Editing a minibinder against a Flavobacterium nucleotide binding domain

The target is a CobQ/CobB/MinD/ParA nucleotide binding domain-containing protein from Flavobacterium.

Target sequence: MSTIIGIWNASGKGKSSSILSLANFLMSTYASHRVVHCNKNPSALTIDFRLILEIKGKIYALESMGDPNSGLERRLDDIMVTFKPDVLVCATRTRGNTVLAVQNIKAKYSSDLIWSSTYQTSHSHTLVNDAKAEHLHDLMRKLSLI

Starting minibinder: QYSEAIIERAEEIAEEIFENMVENFREELEEEEEDDDGDGDVLPVVVIIDDDGSTELSLSDLDSAKSVISAELKIEMPYLLRQIARQ

Predicted complex (target, then binder):
């Protein structure tokens, strides 16, 4: 049984940055992590990345690109088939085909689905993104996902 | 408990986040999505999870969005406070 954490907001409004902060938080917090796959340099991640981590025998997939240009559902399905993640973190807009895509994957794999927002400020971006990463990690801990 | 200065900074940041998120949502509502297919838009049902369980809220309109954003910021406040206190 997988759990999907959907990060919503308008395009370009911090959702990829929040997922980036979570990726870095997990890698720094869990020294035992293993990078199963990354489409970018995991030591210097930039936005719009795909990262698959193994932490203590569980698989965590982070897909930071959630803009509508079709293909989110296929991309998430590929992750589910290829890596069989225990937790899948992905990004959507507030409406439209990206939200539908996540709901379709939830239905196809009988996953639990949790929604959370991203935040954006005119400054203090690191502080806000790190707060969100800590919140998401704490949520995962409370749900025994990590 | 946190100092008054830390609380005030967290509240200022949360207020800025609220205003930015509301404006971003308004802009998204005003952007013309595919005119030919209003049925292609699916408004999310947002599930907010806290210590007592989960709550479903809607992003169907601006007033509902304000309620969702406010609820999420209340949940986020302890994390903002913690990050500010580390500085």
């Amino acid at each position: 049984m997988s759990t999907i954490i959907g990060i919503w907001n308008a395009s370009g409004k911090g959702k990829s940055s929040s997922i980036l902060s979570l990726a870095n938080f997990l890698m720094s917090t869990y020294a035992s992590h293993r990078v199963v796959h990354c489409n970018k340099n995991p030591s210097a991640l930039t936005i719009d990345f795909r990262l698959i981590l193994e932490i203590k025998g569980k698989i965590y997939a982070l897909e930071s690109m959630g803009d509508p240009n079709s293909g989110l559902e296929r991309r998430l399905d590929d992750i589910m088939v290829t890596f069989k993640p225990d937790v899948l973190v992905c990004a959507t807009r507030t409406r439209g085909n990206t939200v539908l895509a996540v709901q379709n994957i939830k239905a196809k794999y009988s996953s639990d689905l949790i929604w959370s927002s991203t935040y954006q400020t005119s400054h203090s971006h690191t502080l806000v993104n790190d707060a969100k990463a800590e919140h998401l990690h704490d949520l995962m801990r409370k749900l025994s996902l990590i | 408990q946190y100092s008054e200065a830390i609380i005030e900074r967290a509240e200022e940041i949360a207020e800025e986040i609220f205003e930015n998120m509301v404006e971003n949502f308004r802009e998204e509502l005003e952007e013309e999505e595919e005119d030919d297919d209003g049925d292609g838009d699916v408004l999310p049902v947002v599930v907010i999870i806290d210590d007592d369980g989960s709550t479903e809220l809607s992003l169907s309109d601006l007033d509902s969005a304000k309620s969702v954003i406010s609820a999420e910021l209340k949940i986020e406040m302890p994390y903002l406070l913690r990050q500010i206190a580390r500085q």

Every structure and every effect on binding here is a computer prediction, not a measurement.

Trial 1 makes the edits L29S and P44R. True or false: this variant and the starting design are predicted to bind about equally?

Result: True. The binder's Leu29 rests against target Arg95, which the smaller serine hardly reaches. Arg44 gives up proline's packing on target Thr94 and Val99 and only grazes Trp115. A new backbone hydrogen bond from binder Asp41 to target Gly96 may help compensate. The starting design remains the current lead.

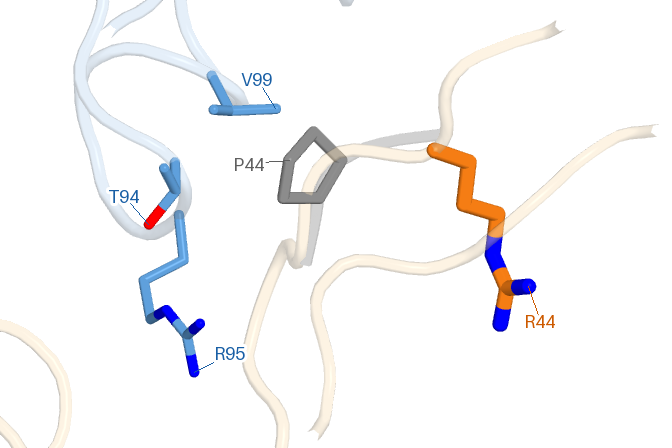
P44R near target Thr94, Arg95 and Val99, with the old side chain gray, the new one orange and target residues blue. Only one of the repeated predictions is pictured each time, with dashes for its possible hydrogen bonds; only those that persist from model to model count as bonds in the text.

Trial 2 tries D41T and E72W. How is the variant expected to bind compared with the current lead?

Result: Far more weakly. Loop residue Thr41 gains contact with target Gly96, Val99 and Leu100. In the binder's second helix, tryptophan packs along the target strand from Trp115 to Ser117 but loses Glu72's hydrogen bonds to Ser117, a plausible cause of the drop.

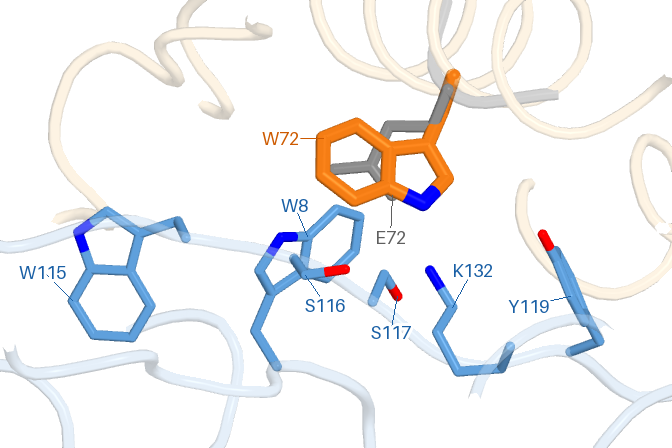
E72W beside target Trp115, Ser116 and Ser117.

Trial 3 pairs L73I with E76N. What do they do to predicted affinity?

Result: Nothing meaningful. Ile73 largely withdraws from target Tyr119. Asn76 loses glutamate's salt bridge to target Lys132 but hydrogen bonds to Tyr119 and His135, so a neutral polar group seems adequate here. Neither edit is kept.

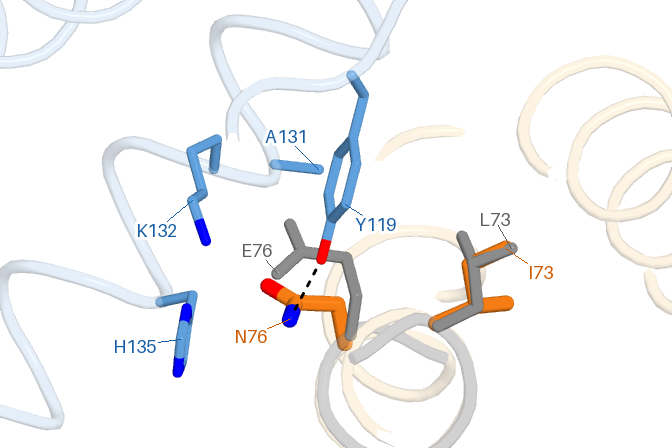
E76N and L73I with target Tyr119, Lys132 and His135.

Trial 4 brings I13K and E28R to the first helix. Is this a predicted upgrade or downgrade?

Result: A large downgrade, with no reliable bound structure. In the current lead, Glu28 forms a salt bridge with target Arg93, which an arginine would probably repel. Lysine also puts a charge where Ile13 skims the target's greasy Leu127 and Val128. Either could hurt.

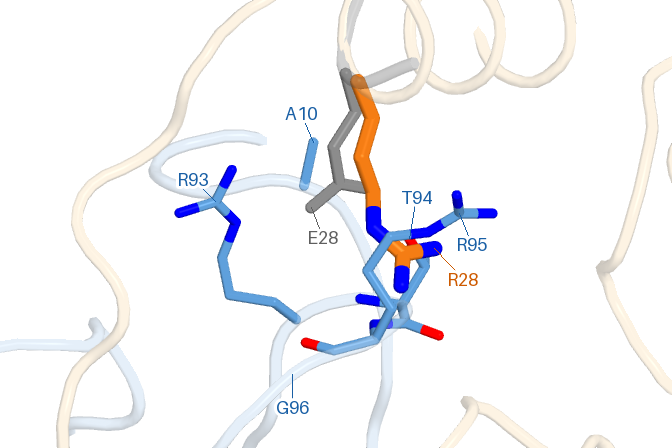
E28R, laid onto the earlier design's pose, near target Arg93, Thr94 and Arg95.

Trial 5 makes V46W and Q83F. True or false: the variant and the current lead should bind about equally in the model?

Result: False; the variant fares far worse and cannot be placed with confidence. Val46, on a binder strand, just brushes target Trp8 and Trp115, and tryptophan may not fit there. Phenylalanine also cannot make Gln83's hydrogen bond to target Glu134.

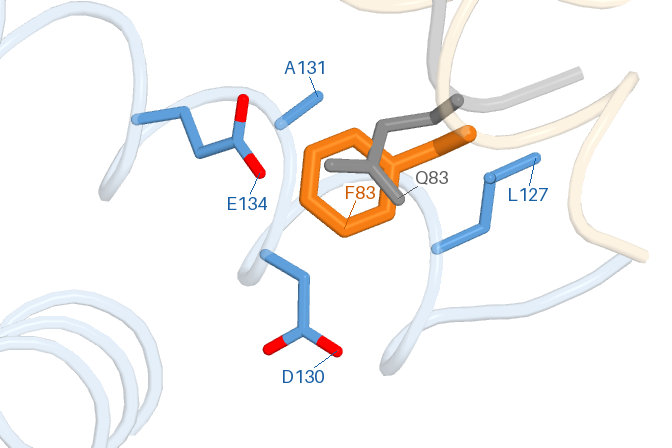
Q83F near target Leu127, Asp130, Ala131 and Glu134.

Trial 6 introduces R9L and I13L. How does computed binding compare with the current lead's?

Result: It is about the same. The binder's Arg9 scarcely meets the target, and Leu9 makes no lasting contact. Leu13 settles against target Thr121 and Val128, which isoleucine only skims, but brings no evident benefit. The current lead stays.

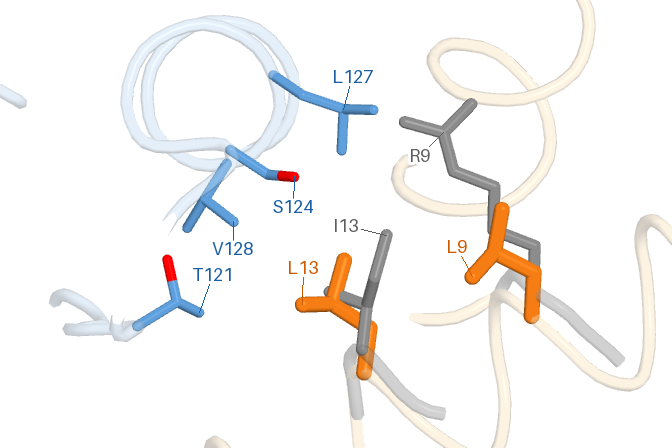
I13L and R9L near target Thr121, Ser124, Leu127 and Val128.

Trial 7 combines L59E and E76V. What happens to predicted affinity?

Result: It falls sharply, and the model finds no trustworthy pose. Loop residue Leu59 lies against target Trp8, probably a poor place for a charge. Valine at 76, unlike the tolerated asparagine, cannot hydrogen bond to target His135 through its side chain. The two effects cannot be separated.

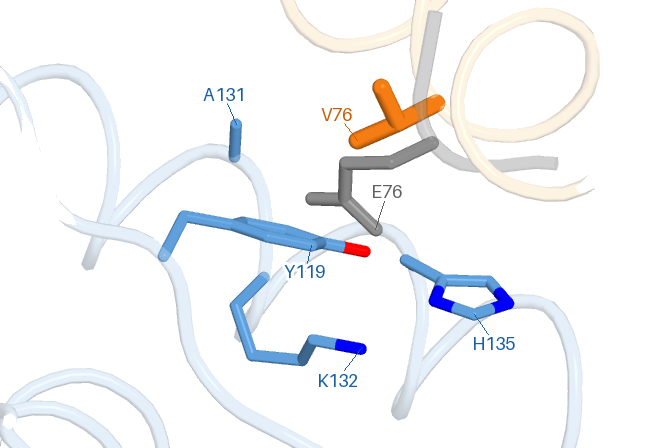
E76V with target Tyr119, Lys132 and His135.

Trial 8 tests M21A and N24Y in the first helix. Upgrade or downgrade for modelled binding?

Result: A large downgrade, with the binder's placement uncertain. Alanine is likely too short to replace Met21 against target Trp8 and Tyr119. Tyrosine may also crowd the target loops that Asn24 lightly touches at Asn9, Ala10 and Gln120.

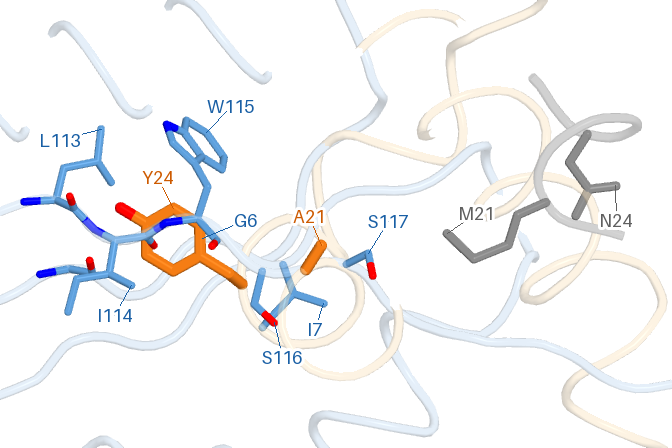
N24Y and M21A, laid onto the earlier design's pose, with target residues including Ile7, Trp115 and Ser117.

Trial 9 makes N24D and I75V. True or false: predicted binding stays about equal?

Result: False; it improves. Aspartate is close to asparagine in size but negatively charged, and Asp24 forms a salt bridge with target Lys13. Val75 has less contact with target His135 than isoleucine does. The new bridge is the likelier explanation, though binder Glu32 also gains one with target Arg95. Both edits enter the current lead.

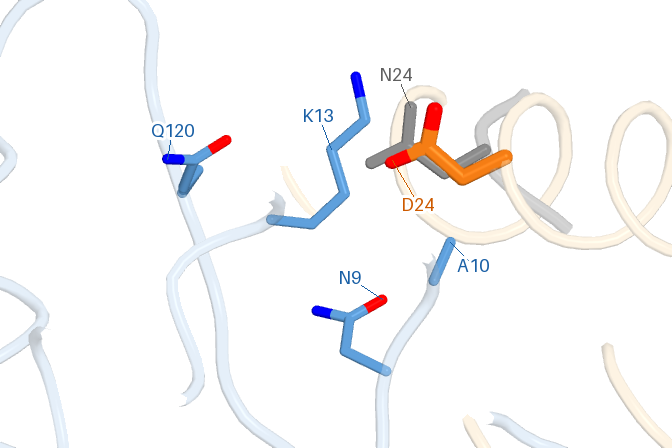
N24D near target Asn9, Ala10, Lys13 and Gln120.

Trial 10 tries F25Y and I49Y. How is this variant predicted to bind relative to the current lead?

Result: More weakly. Tyr25 keeps phenylalanine's packing on target Thr94 and adds a hydrogen bond to Arg95, while Tyr49 reaches target Leu139. These gains do not explain the decline, though binder Leu43 does lose its backbone hydrogen bond to target Gly96.

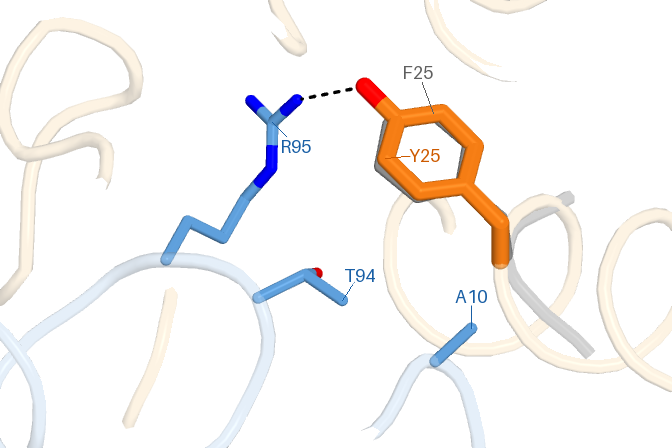
F25Y beside target Ala10, Thr94 and Arg95.

Trial 11 introduces E32Y and L43Y. What do they do to expected affinity?

Result: They raise it. Tyr32, in the first helix, trades glutamate's salt bridge with target Arg95 for a hydrogen bond to that residue's backbone and packing on Arg95 and Gly96. Loop residue 43 leaves target Gly96 and Leu100 to lie against Arg95 too, while binder Val42 takes over the backbone bond to Gly96. Aromatic rings pair well with arginine, which may explain the gain, though neither edit is tested alone. Both carry forward.

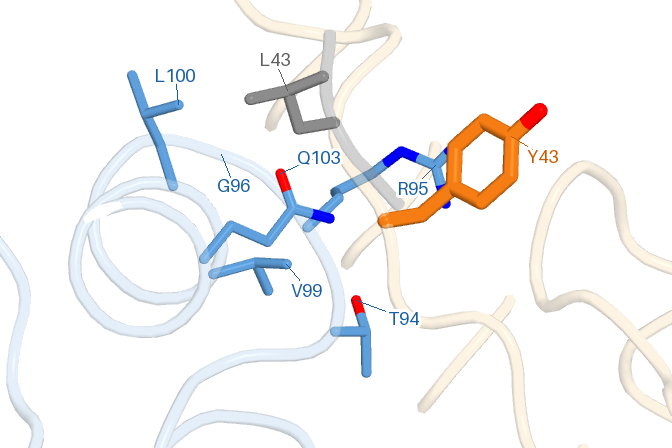
L43Y near target Arg95, Gly96 and Leu100.

Trial 12 pairs M21Q with I49Y. Is the prediction an upgrade or a downgrade?

Result: Neither; it is a sideways move. Gln21 swaps methionine's packing on target Trp8 and Tyr119 for a hydrogen bond to Ser117. Tyr49 keeps isoleucine's contact with target Leu139 and adds Leu143. Its tolerance here hints that F25Y is the costlier edit in trial 10, although the backgrounds differ. The current lead is unchanged.

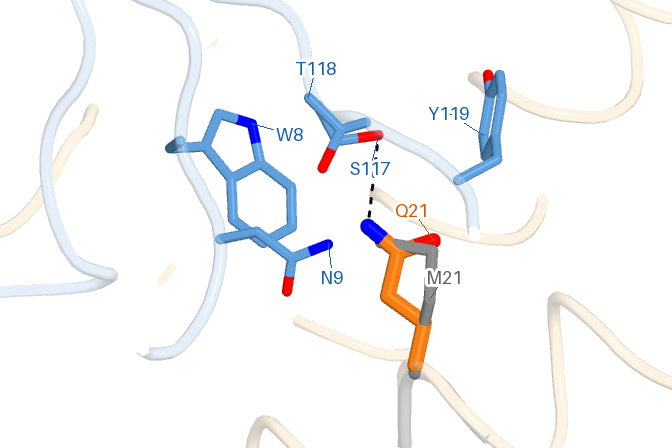
M21Q with target Trp8, Ser117 and Tyr119.

Trial 13 makes E28H and L59Y. True or false: the variant is predicted to match the current lead?

Result: False; it does far worse. His28 loses glutamate's salt bridge to target Arg93 and its hydrogen bonds to Ser11 and Thr94. Tyr59 still touches target Trp8, but leucine's backbone bond to Arg95 gives way to a hydrogen bond with the Thr94 backbone. Both edits appear to unsettle the hold on this target loop.

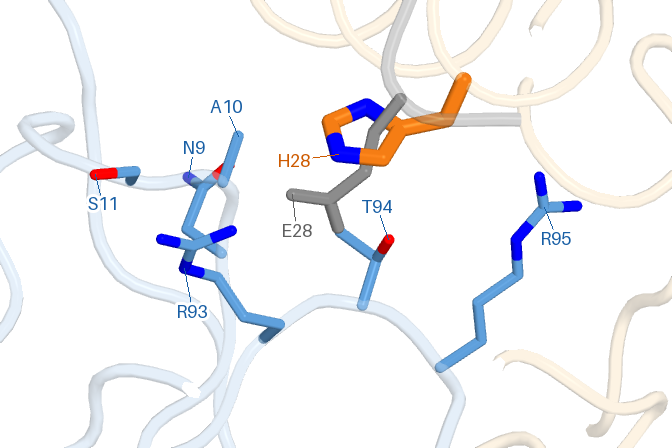
E28H near target Ser11, Arg93, Thr94 and Arg95.

Trial 14 combines E28H with Y32I. How does modelled binding compare with the current lead's?

Result: It is weaker. His28 now hydrogen bonds to target Arg93 and Thr94, but again forms no salt bridge. Ile32 touches target Arg95 without tyrosine's hydrogen bond or its contact with Gly96. Every variant lacking Glu28 falls behind, suggesting its charge matters, though each carries a second edit.

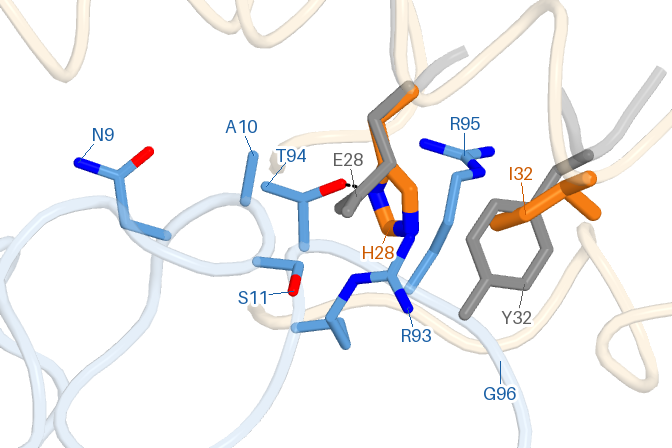
E28H and Y32I with target Arg93, Thr94, Arg95 and Gly96.

Trial 15 tests Y43Q and P44V in the binder's loop. What is the predicted effect on affinity?

Result: It drops. Gln43 still meets target Arg95, though without a ring. Val44 keeps proline's contacts with target Val99 and Trp115 and adds Trp8 and Thr94. Losing the ring, or the salt bridge from binder Asp24 to target Lys13, which also disappears, may outweigh the extra packing.

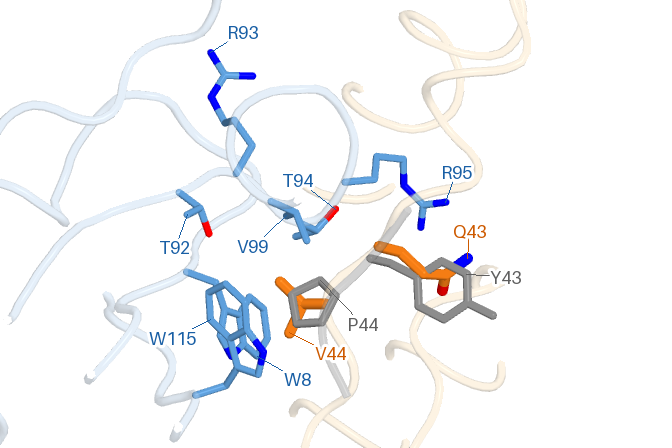
P44V and Y43Q near target Trp8, Thr94, Arg95, Val99 and Trp115.

Trial 16 makes F25H and E72F. Upgrade or downgrade for predicted binding?

Result: A large downgrade. His25 only grazes target Thr94, where phenylalanine packs. Phe72 lies against target Trp8, Ser116 and Ser117 but, like the earlier tryptophan, loses glutamate's hydrogen bonds to Ser117. The repeat suggests that packing cannot replace those bonds, although F25H may contribute.

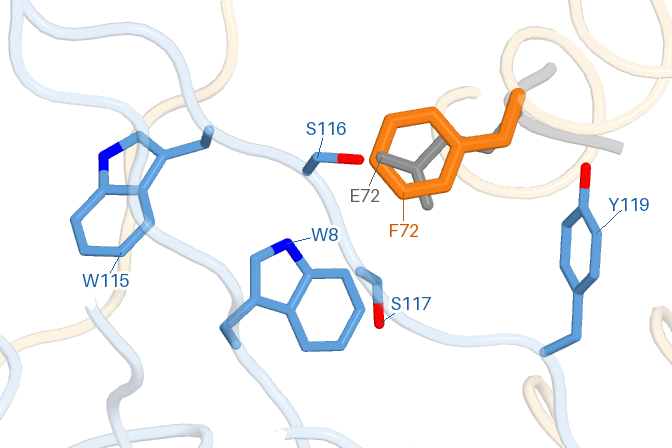
E72F beside target Trp8, Ser116 and Ser117.

The best design overall comes from trial 11 and carries N24D, E32Y, L43Y and I75V. It is predicted to bind far better than the start, with a confidently modelled interface.

Final sequence: QYSEAIIERAEEIAEEIFENMVEDFREELEEYEEDDDGDGDVYPVVVIIDDDGSTELSLSDLDSAKSVISAELKVEMPYLLRQIARQ

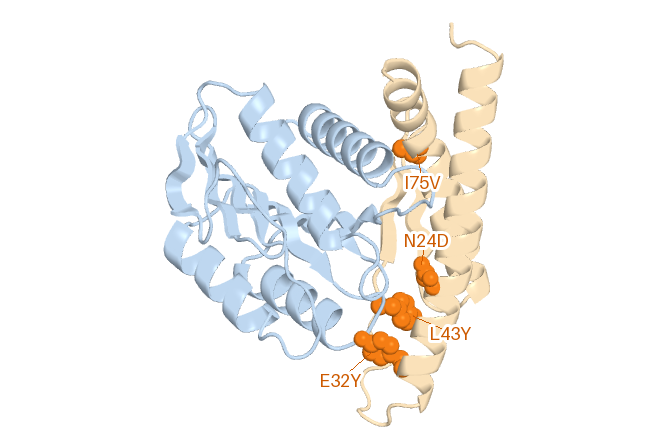
The final complex, with the target pale blue, the binder pale orange and side chains that differ from the start as orange spheres.

So what does this target want? Reading across paired edits, the predictions favor acidic binder side chains at 24 and 28, facing target Lys13 and Arg93, and tyrosines at 32 and 43 against target Arg95. They also favor keeping Phe25 on target Thr94, Leu59 on Trp8 and Glu72 hydrogen bonded to Ser117. Binder position 76 seems to need a polar partner for target His135, and position 21 a fairly long side chain, with methionine or glutamine serving. The binder's Glu16, Tyr79, Arg82 and Arg86 go untested but maintain polar contacts with target Ser122, Asp138 and Glu134.

The predictions lean against removing the negative charge at binder position 28, putting aromatic rings at 72, or replacing Phe25 or Leu59. With less certainty, they also discourage lysine at 13 and bulky rings at 24, 46 or 83. Extra packing often fails to pay off here, especially when it costs an existing hydrogen bond or salt bridge.